The target is a bacterial sulfurtransferase TusA family protein.

Target sequence: MSGSIKPNFFLDISSDFCPMTFVKTKLQLQKMASGEILEVKLSEGEPLESVPENVELDGHKIISIKPNGNDSRVLIKKA

Starting antibody Fv, with heavy (HC) and light (LC) chains each numbered sequentially: VH: QVQLQESGPGLVAPSQSLSITCTVSGFSLTSYSVNWVRQPPGKGLEWLGMIYDFGETEYNSALKSRLSISKDNSKSQVFLKMNSLHTDDTARYYCARDFLLSLDYWGQGTTLTVSS VL: DIVLTQSPASLSASVGETVTITCRASGNFSYFLAWYQQKQGKSPQLLVYSVRKLADGVPSRFSGSGSGTQYSLKINSLQPEDFGSYYCQHHVDFIKTFGGGTKLEIK

A model of the two together, with the target as the first chain:
């Protein structure tokens, strides 16, 4: 099971700008059931600085972050 | 107030197994992940592994074959087990709470000495 | 695996001076780098998370910066309570890695 955590949903916000990056992430999480996992593709810079922190402030948890070129893949567990 | 407290055997012989308990308070193990970190005397910090709030574990690849992390959510306890101890495993062992992939609260640590 | 190289390994400075400690990553790097302070005989304490965000209660004389493979912790106007060891820590994928540490001695 280690390293095999699989997301239930995927969201690509790598082409979005603040505030739409967090707005889209929040809306997707609201559709999900507790314990489900969302993978988010987001760009380096401000989105990577703000989206994970705002997600944890909303009570969800950041599981992992994996760099992928100029973007990162972030796994989020819905509270 | 968030607290973590480690307890362990203090002294263990080589080739034996270590078992350390981390008792937490002020937060739920179903809401936060917990990490284990060690520090040999006079040396730096080494991450050992973690257990997620949902029960999955991850380990330092160099130590993975000897490590096991588990928890009892109802007792607010996280357990570290390490097999086949060497004298190089002599260190202070910490548990710490995960926040934004960082370690925001640490226990006081418990010292393990591996010696004949 | 990512290797984190801290420099300098040790340094001495006077109260009131400004010092900078660096942390360099060997490969692909996420934005989740933290800094910890460890005073002699005590547990580490989180100073900075997410590169530049100060943990609760940390004085504003501490600041973090960096991007890519290079990160720094700056301490303005050193105080006597700032001596000790400092560690960077990085998280990539599911793995955490610590830097080798920097021992800061106050003259």
């Amino acid at each position: 099971m280690s390293g095999s955590i699989k997301p239930n949903f995927f969201l690509d916000i790598s082409s979005d700008f603040c505030p739409m990056t967090f707005v889209k992430t929040k809306l997707q999480l609201q559709k999900m059931a507790s314990g489900e996992i969302l993978e988010v593709k987001l760009s380096e810079g401000e989105p990577l600085e703000s989206v994970p922190e705002n997600v944890e402030l909303d009570g969800h948890k950041i599981i992992s972050i994996k760099p992928n070129g100029n973007d990162s893949r972030v796994l989020i567990k819905k509270a | 107030q968030v607290q973590l407290q480690e307890s362990g055997p203090g002294l263990v012989a080589p080739s034996q197994s270590l078992s350390i308990t981390c008792t937490v308070s002020g937060f739920s193990l179903t809401s936060y992940s917990v990490n284990w970190v060690r520090q040999p005397p006079g040396k730096g910090l080494e991450w050992l592994g973690m257990i997620y709030d949902f029960g999955e574990t991850e380990y330092n690849s160099a130590l993975k074959s000897r490590l096991s992390i588990s928890k009892d959510n109802s007792k607010s306890q996280v357990f570290l087990k390490m097999n086949s101890l060497h004298t190089d495993d002599t260190a202070r062992y910490y548990c710490a709470r995960d926040f934004l992939l960082s370690l925001d609260y640490w226990g006081q640590g418990t010292t393990l000495t591996v010696s004949s | 695996d990512i290797v984190l190289t801290q420099s300098p390994a040790s340094l001495s400075a006077s109260v009131g001076e400004t010092v900078t400690i660096t942390c360099r990553a060997s490969g692909n790097f996420s934005y989740f780098l933290a800094w910890y302070q460890q005073k002699q005989g005590k547990s580490p304490q989180l100073l900075v998370y997410s590169v530049r965000k100060l943990a609760d209660g940390v004085p504003s004389r501490f600041s973090g910066s960096g991007s890519g493979t290079q990160y720094s912790l700056k301490i303005n106007s050193l105080q006597p309570e700032d001596f000790g060891s400092y560690y960077c820590q990085h998280h990539v994928d599911f793995i955490k890695t610590f830097g080798g540490g920097t021992k800061l001695e106050i003259k």

All structures and binding effects here are predictions from modelled interfaces, not measurements.

If HC L100K + LC F32Y is applied to the starting design, predicted binding goes up. LC Y32 keeps the phenylalanine's contacts with target P52 and I65, adds I62, and hydrogen bonds to E56. HC K100 gives up the leucine's contacts with target P52 and E53 but stays against E56. A hydroxyl and a positive charge plausibly both suit this acidic helix. The pair becomes the reference.

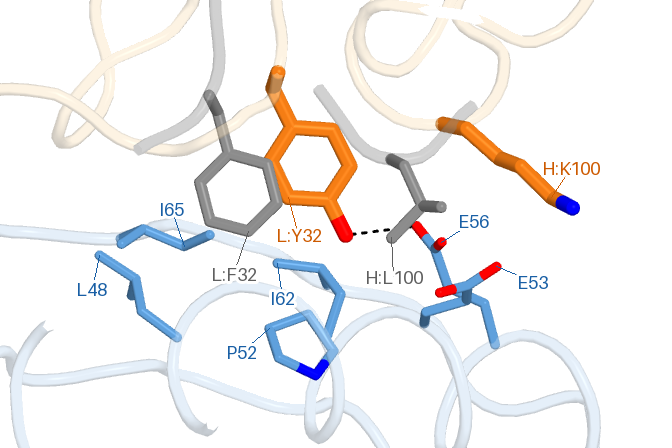
LC F32Y and HC L100K near target P52, E53, E56 and I65, with old side chains gray, new ones orange and target residues blue. The close-ups each come from a single predicted structure, whose polar contacts are dashed; the description keeps to bonds found in a majority of the models.

The predicted outcome of LC F94L + I95T is a loss. Leucine at 94 still touches target I5 and S64 and picks up S2, but no longer reaches L75, suggesting that the larger ring fills this spot better. LC 95 makes no steady contact either way.

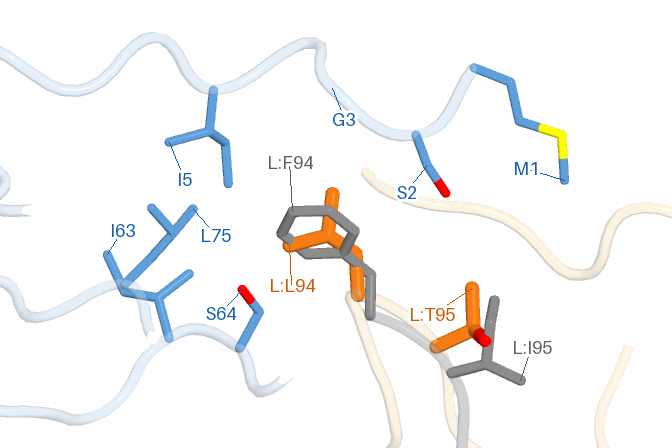
LC F94L and I95T with target S2, I5, S64 and L75.

The HC E56N + HC L103F + LC S30Y variant's computed affinity decreases. HC N56 touches target I5 as the glutamate did, and HC 103 stays out of contact. LC Y30 loses the serine's contact with target I65, and HC Y52 loses its hydrogen bond to the target I63 backbone. No single culprit stands out.

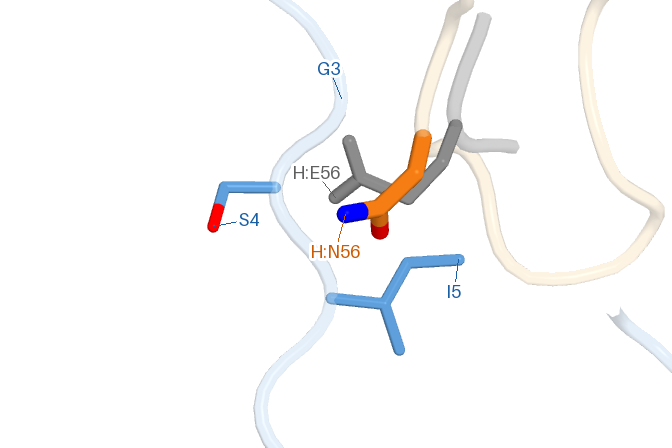
HC E56N beside target G3, S4 and I5.

With HC D53E + HC F54L + LC K53D, the binder likely ranks below the reference. HC E53 preserves the salt bridges to target K61 and K77, but HC L54 loses the ring's contacts with I5, I63 and K77. LC D53 replaces a salt bridge to target E53 with a like charge. Either loss could account for the drop.

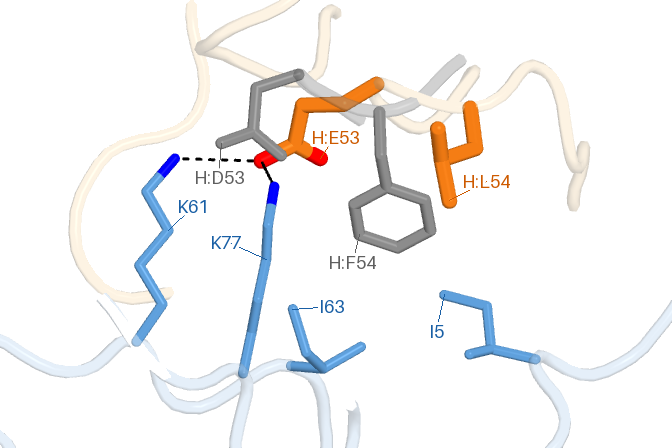
HC D53E and F54L with target I5, K61, I63 and K77.

Owing to HC K100L + LC D93N, the modelled complex weakens. The restored leucine regains target P52 and E53, but LC Y32 loses its contact and hydrogen bond with target E56. LC N93 keeps the main-chain bond to target I65 while losing K66, which may prefer an acidic neighbour.

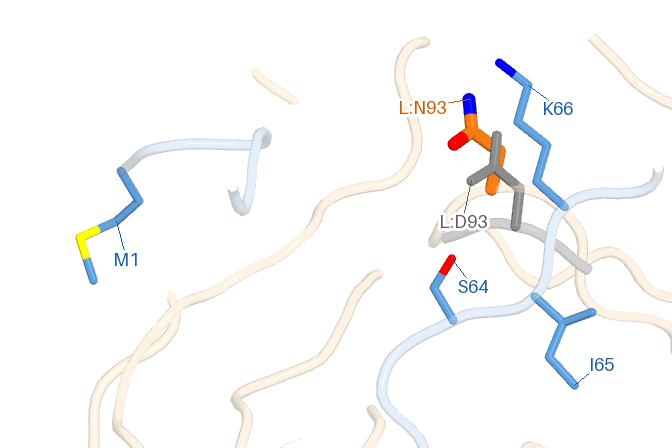
LC D93N beside target S64, I65 and K66.

If HC Y52L + LC Y31D + LC Y32K is engineered in, the target is expected to find the binder a far looser partner. No reliable binding mode emerges, so the new contacts are unknown. The variant removes three rings: HC Y52 from target I5 and I63, LC Y31 from E49, and LC Y32 from between the helix and strand. That probably strips away too much packing.

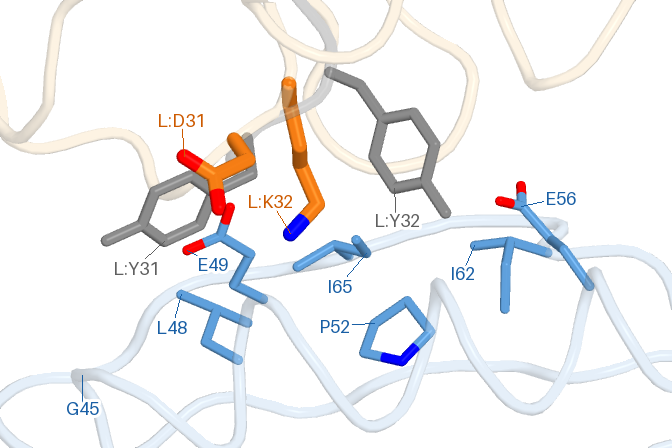
LC Y31D and Y32K laid onto the reference pose, near target E49, P52, E56 and I65.

With HC D53Y + F54L, predicted binding goes down sharply, and the binder cannot be placed with confidence. Tyrosine cannot replace the aspartate's salt bridges to target K61 and K77. The earlier F54L variant kept an acid at HC 53 and suffered less, hinting that this charge matters.

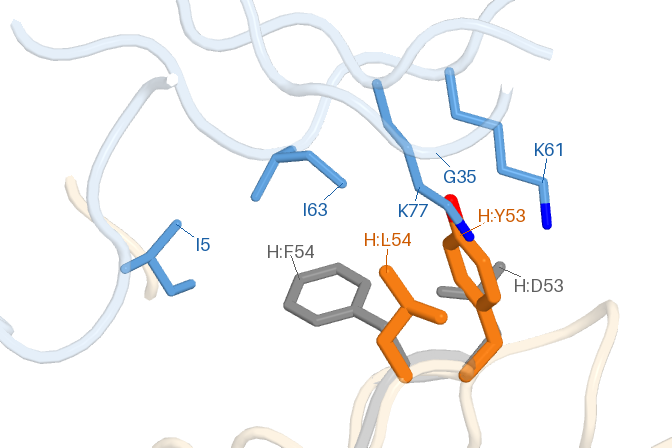
HC D53Y and F54L laid onto the reference pose, near target I5, K61, I63 and K77.

The computed outcome of HC F54M + LC F94L is a large loss. HC M54 retains target I63 and K77, while LC L94 retains only S64. Both phenylalanines touched target I5 and neither replacement does, so uncovering this hydrophobic residue from two sides is a plausible cause.

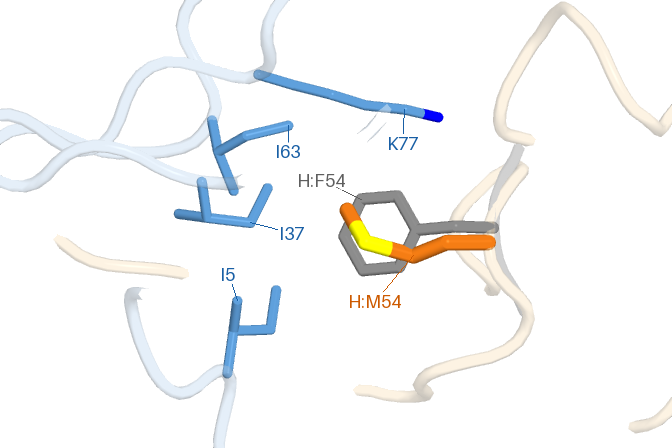
HC F54M with target I5, I63 and K77.

The LC Y31R + D93F variant's predicted affinity decreases steeply. LC R31 leaves target E49 for salt bridges with E53 and E56, and LC F93 keeps its contacts and adds P67. These look like gains, but HC K100 loses target E56 and LC Y32 loses P52. The arginine may be displacing useful neighbours, though the contacts hardly explain so large a drop.

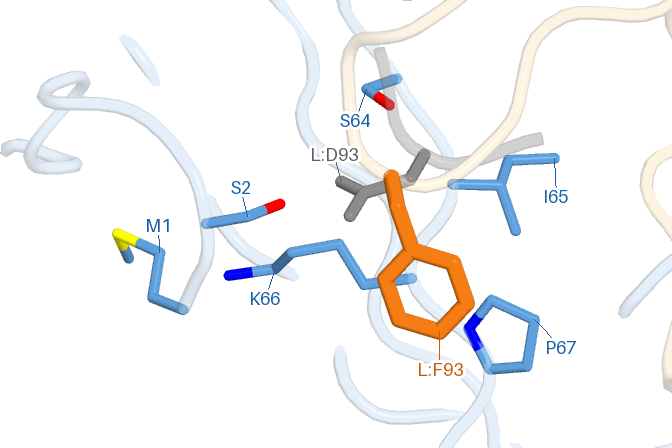
LC D93F beside target S64, I65, K66 and P67.

With HC Y52F + LC Y32Q, the binder is predicted to rank below the reference. HC F52 still lies against target I5 and I63 but has no hydroxyl for the I63 backbone. LC Q32 keeps only target I65, losing P52, E56 and I62. Glutamine can hydrogen bond, but apparently cannot stand in for the broad ring.

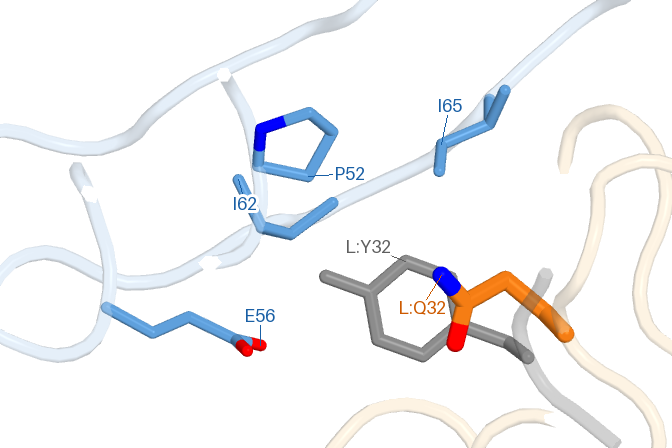
LC Y32Q with target P52, E56, I62 and I65.

Owing to HC S33D + HC E56N + LC S30Y, the modelled complex strengthens. HC D33 forms a salt bridge with target K61, where serine had no steady contact. HC N56 keeps target I5 and adds M1, hydrogen bonding to its backbone. LC Y30 loses target I65, while LC H91 and D93 gain hydrogen bonds to S64.

The last two substitutions fared worse when combined with HC L103F instead of S33D. That points to the new salt bridge, although leaving out L103F could also matter. All three carry forward as the new reference.

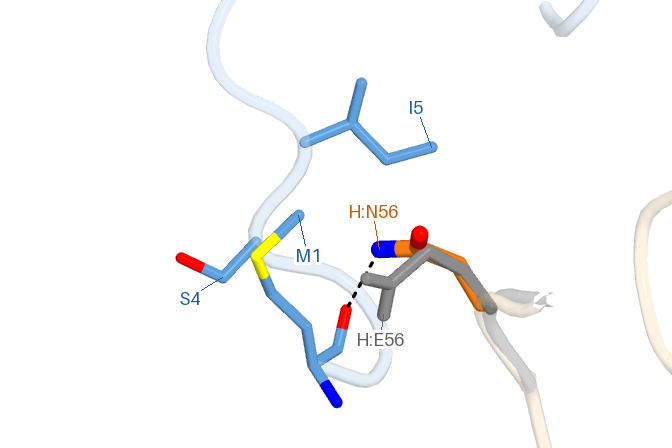
HC E56N beside target M1, S4 and I5.

If HC D53S + L101E is engineered into this reference, the target is predicted to find it a much looser partner, with no dependable pose. Serine gives up the charge pairing with target K61 and K77. HC L101 only grazes target I62, I63 and S64, but a glutamate there may bury an unpaired charge against a largely nonpolar strand.

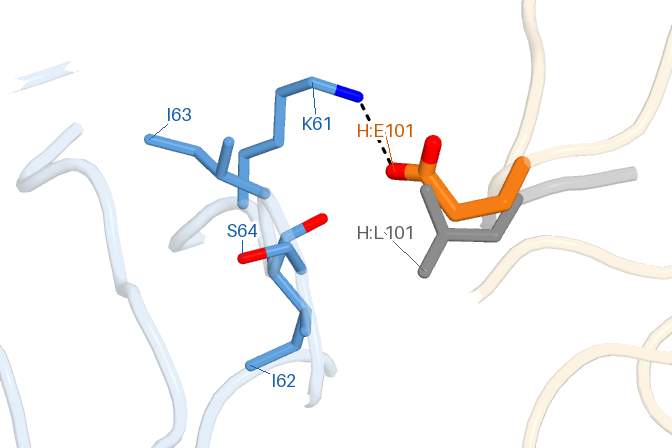
HC L101E laid onto the reference pose, near target I62, I63 and S64.

If HC D53E + HC F54I + LC F94L is applied, expected binding goes down. HC E53 again keeps both salt bridges. However, HC I54 touches only target I5, LC L94 loses I5, K66 and L75, and HC Y52 loses its hydrogen bond to I63. The smaller aliphatic side chains seem unable to span what the rings cover.

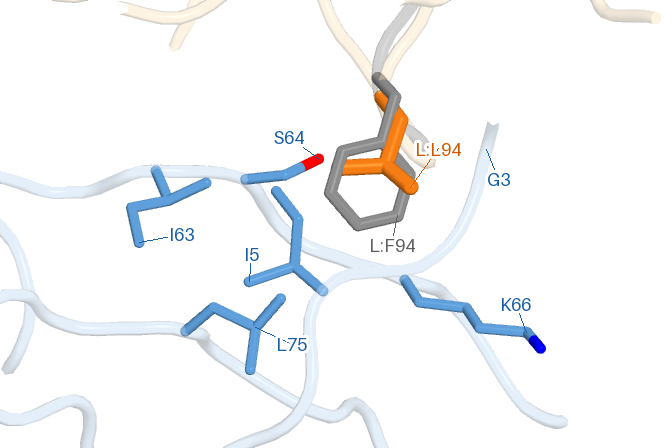
LC F94L with target I5, S64, K66 and L75.

The predicted outcome of HC Y52F + LC V51A + LC F94L is a loss. HC F52 again lacks the bond to target I63. LC L94 gains target S2 but loses K66 and L75, and the hydrogen bonds from LC 91, 93 and 94 to S64 disappear, suggesting a shifted loop. LC 51 has no steady contact before or after.

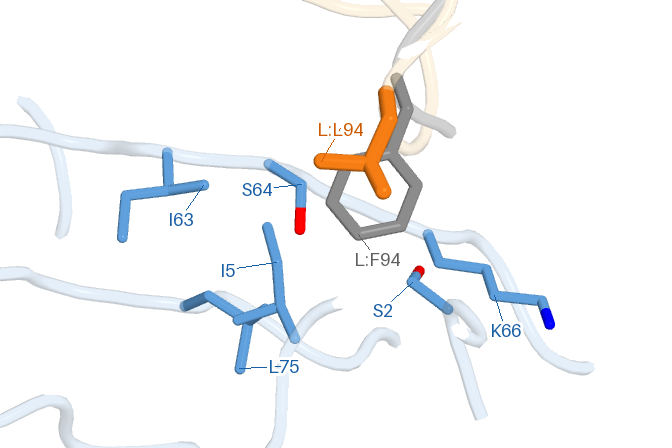
LC F94L with target S2, I5, S64, K66 and L75.

The HC L101Y + LC Y31Q + LC Y32K variant's computed affinity decreases greatly, and no convincing complex forms. The two LC rings that covered target E49, P52, E56, I62 and I65 are gone, while tyrosine at HC 101 may crowd the strand. Neither variant with lysine at LC 32 holds a pose, despite the acids nearby.

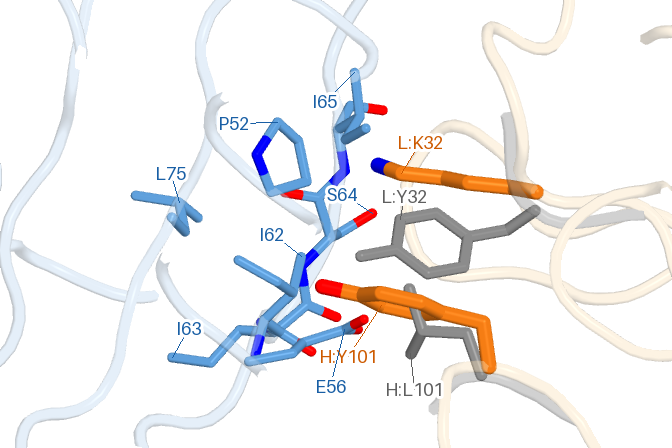
LC Y32K and HC L101Y laid onto the reference pose, near target P52, E56, I62 and I65.

With LC Y32N + R52E, the binder likely ranks far below the reference. LC N32 merely brushes target I65, leaving the tyrosine's other contacts unfilled. LC E52 loses the salt bridge to target E49 and may repel it. HC Y52 also loses its hydrogen bond to target I63.

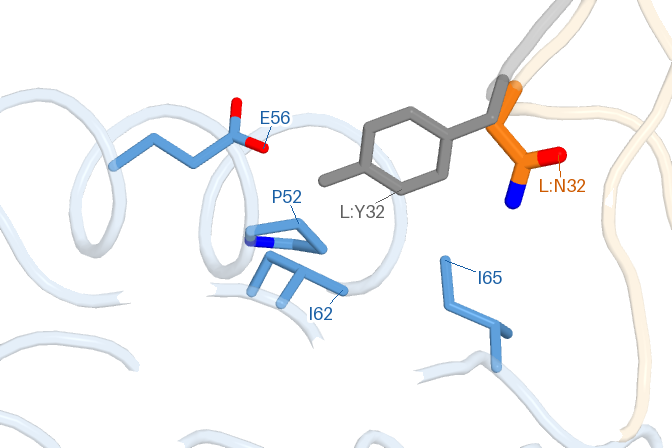
LC Y32N with target P52, E56, I62 and I65.

The best design overall carries HC S33D + E56N + L100K and LC S30Y + F32Y. It has a confidently modelled interface and is predicted to bind far better than the start.

Final sequence: VH: QVQLQESGPGLVAPSQSLSITCTVSGFSLTSYDVNWVRQPPGKGLEWLGMIYDFGNTEYNSALKSRLSISKDNSKSQVFLKMNSLHTDDTARYYCARDFKLSLDYWGQGTTLTVSS VL: DIVLTQSPASLSASVGETVTITCRASGNFYYYLAWYQQKQGKSPQLLVYSVRKLADGVPSRFSGSGSGTQYSLKINSLQPEDFGSYYCQHHVDFIKTFGGGTKLEIK

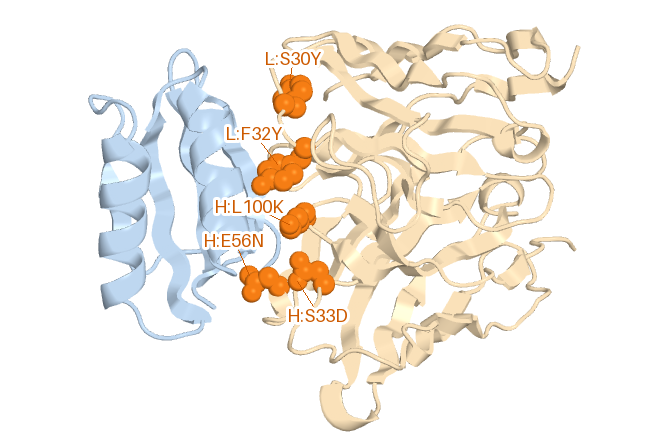
The final complex, with the target pale blue, the binder pale orange and side chains that differ from the start as orange spheres.

For this target, the predictions favor an aromatic core with matching charges on either side. HC Y52, HC F54 and LC F94 cover the hydrophobic patch of target I5, I63 and L75, with the tyrosine hydroxyl bonding to the I63 backbone. LC Y32 spans target P52, I62 and I65 while hydrogen bonding to E56, and LC Y31 covers E49 and P52. Acids at HC 33 and 53 suit target K61, with the latter also pairing with K77. Basic residues at LC 52, LC 53 and HC 100 suit target E49, E53 and E56, respectively. LC H91 and the backbone of LC 93 and 94 add hydrogen bonds along target S64 and I65.

The predictions argue against swapping those rings for aliphatic or polar side chains, removing or reversing the paired charges, and putting charge or bulk at HC 101. New salt bridges do not guarantee a gain, as the LC Y31R variant shows. Every variant combines substitutions, so these preferences for individual positions remain inferences.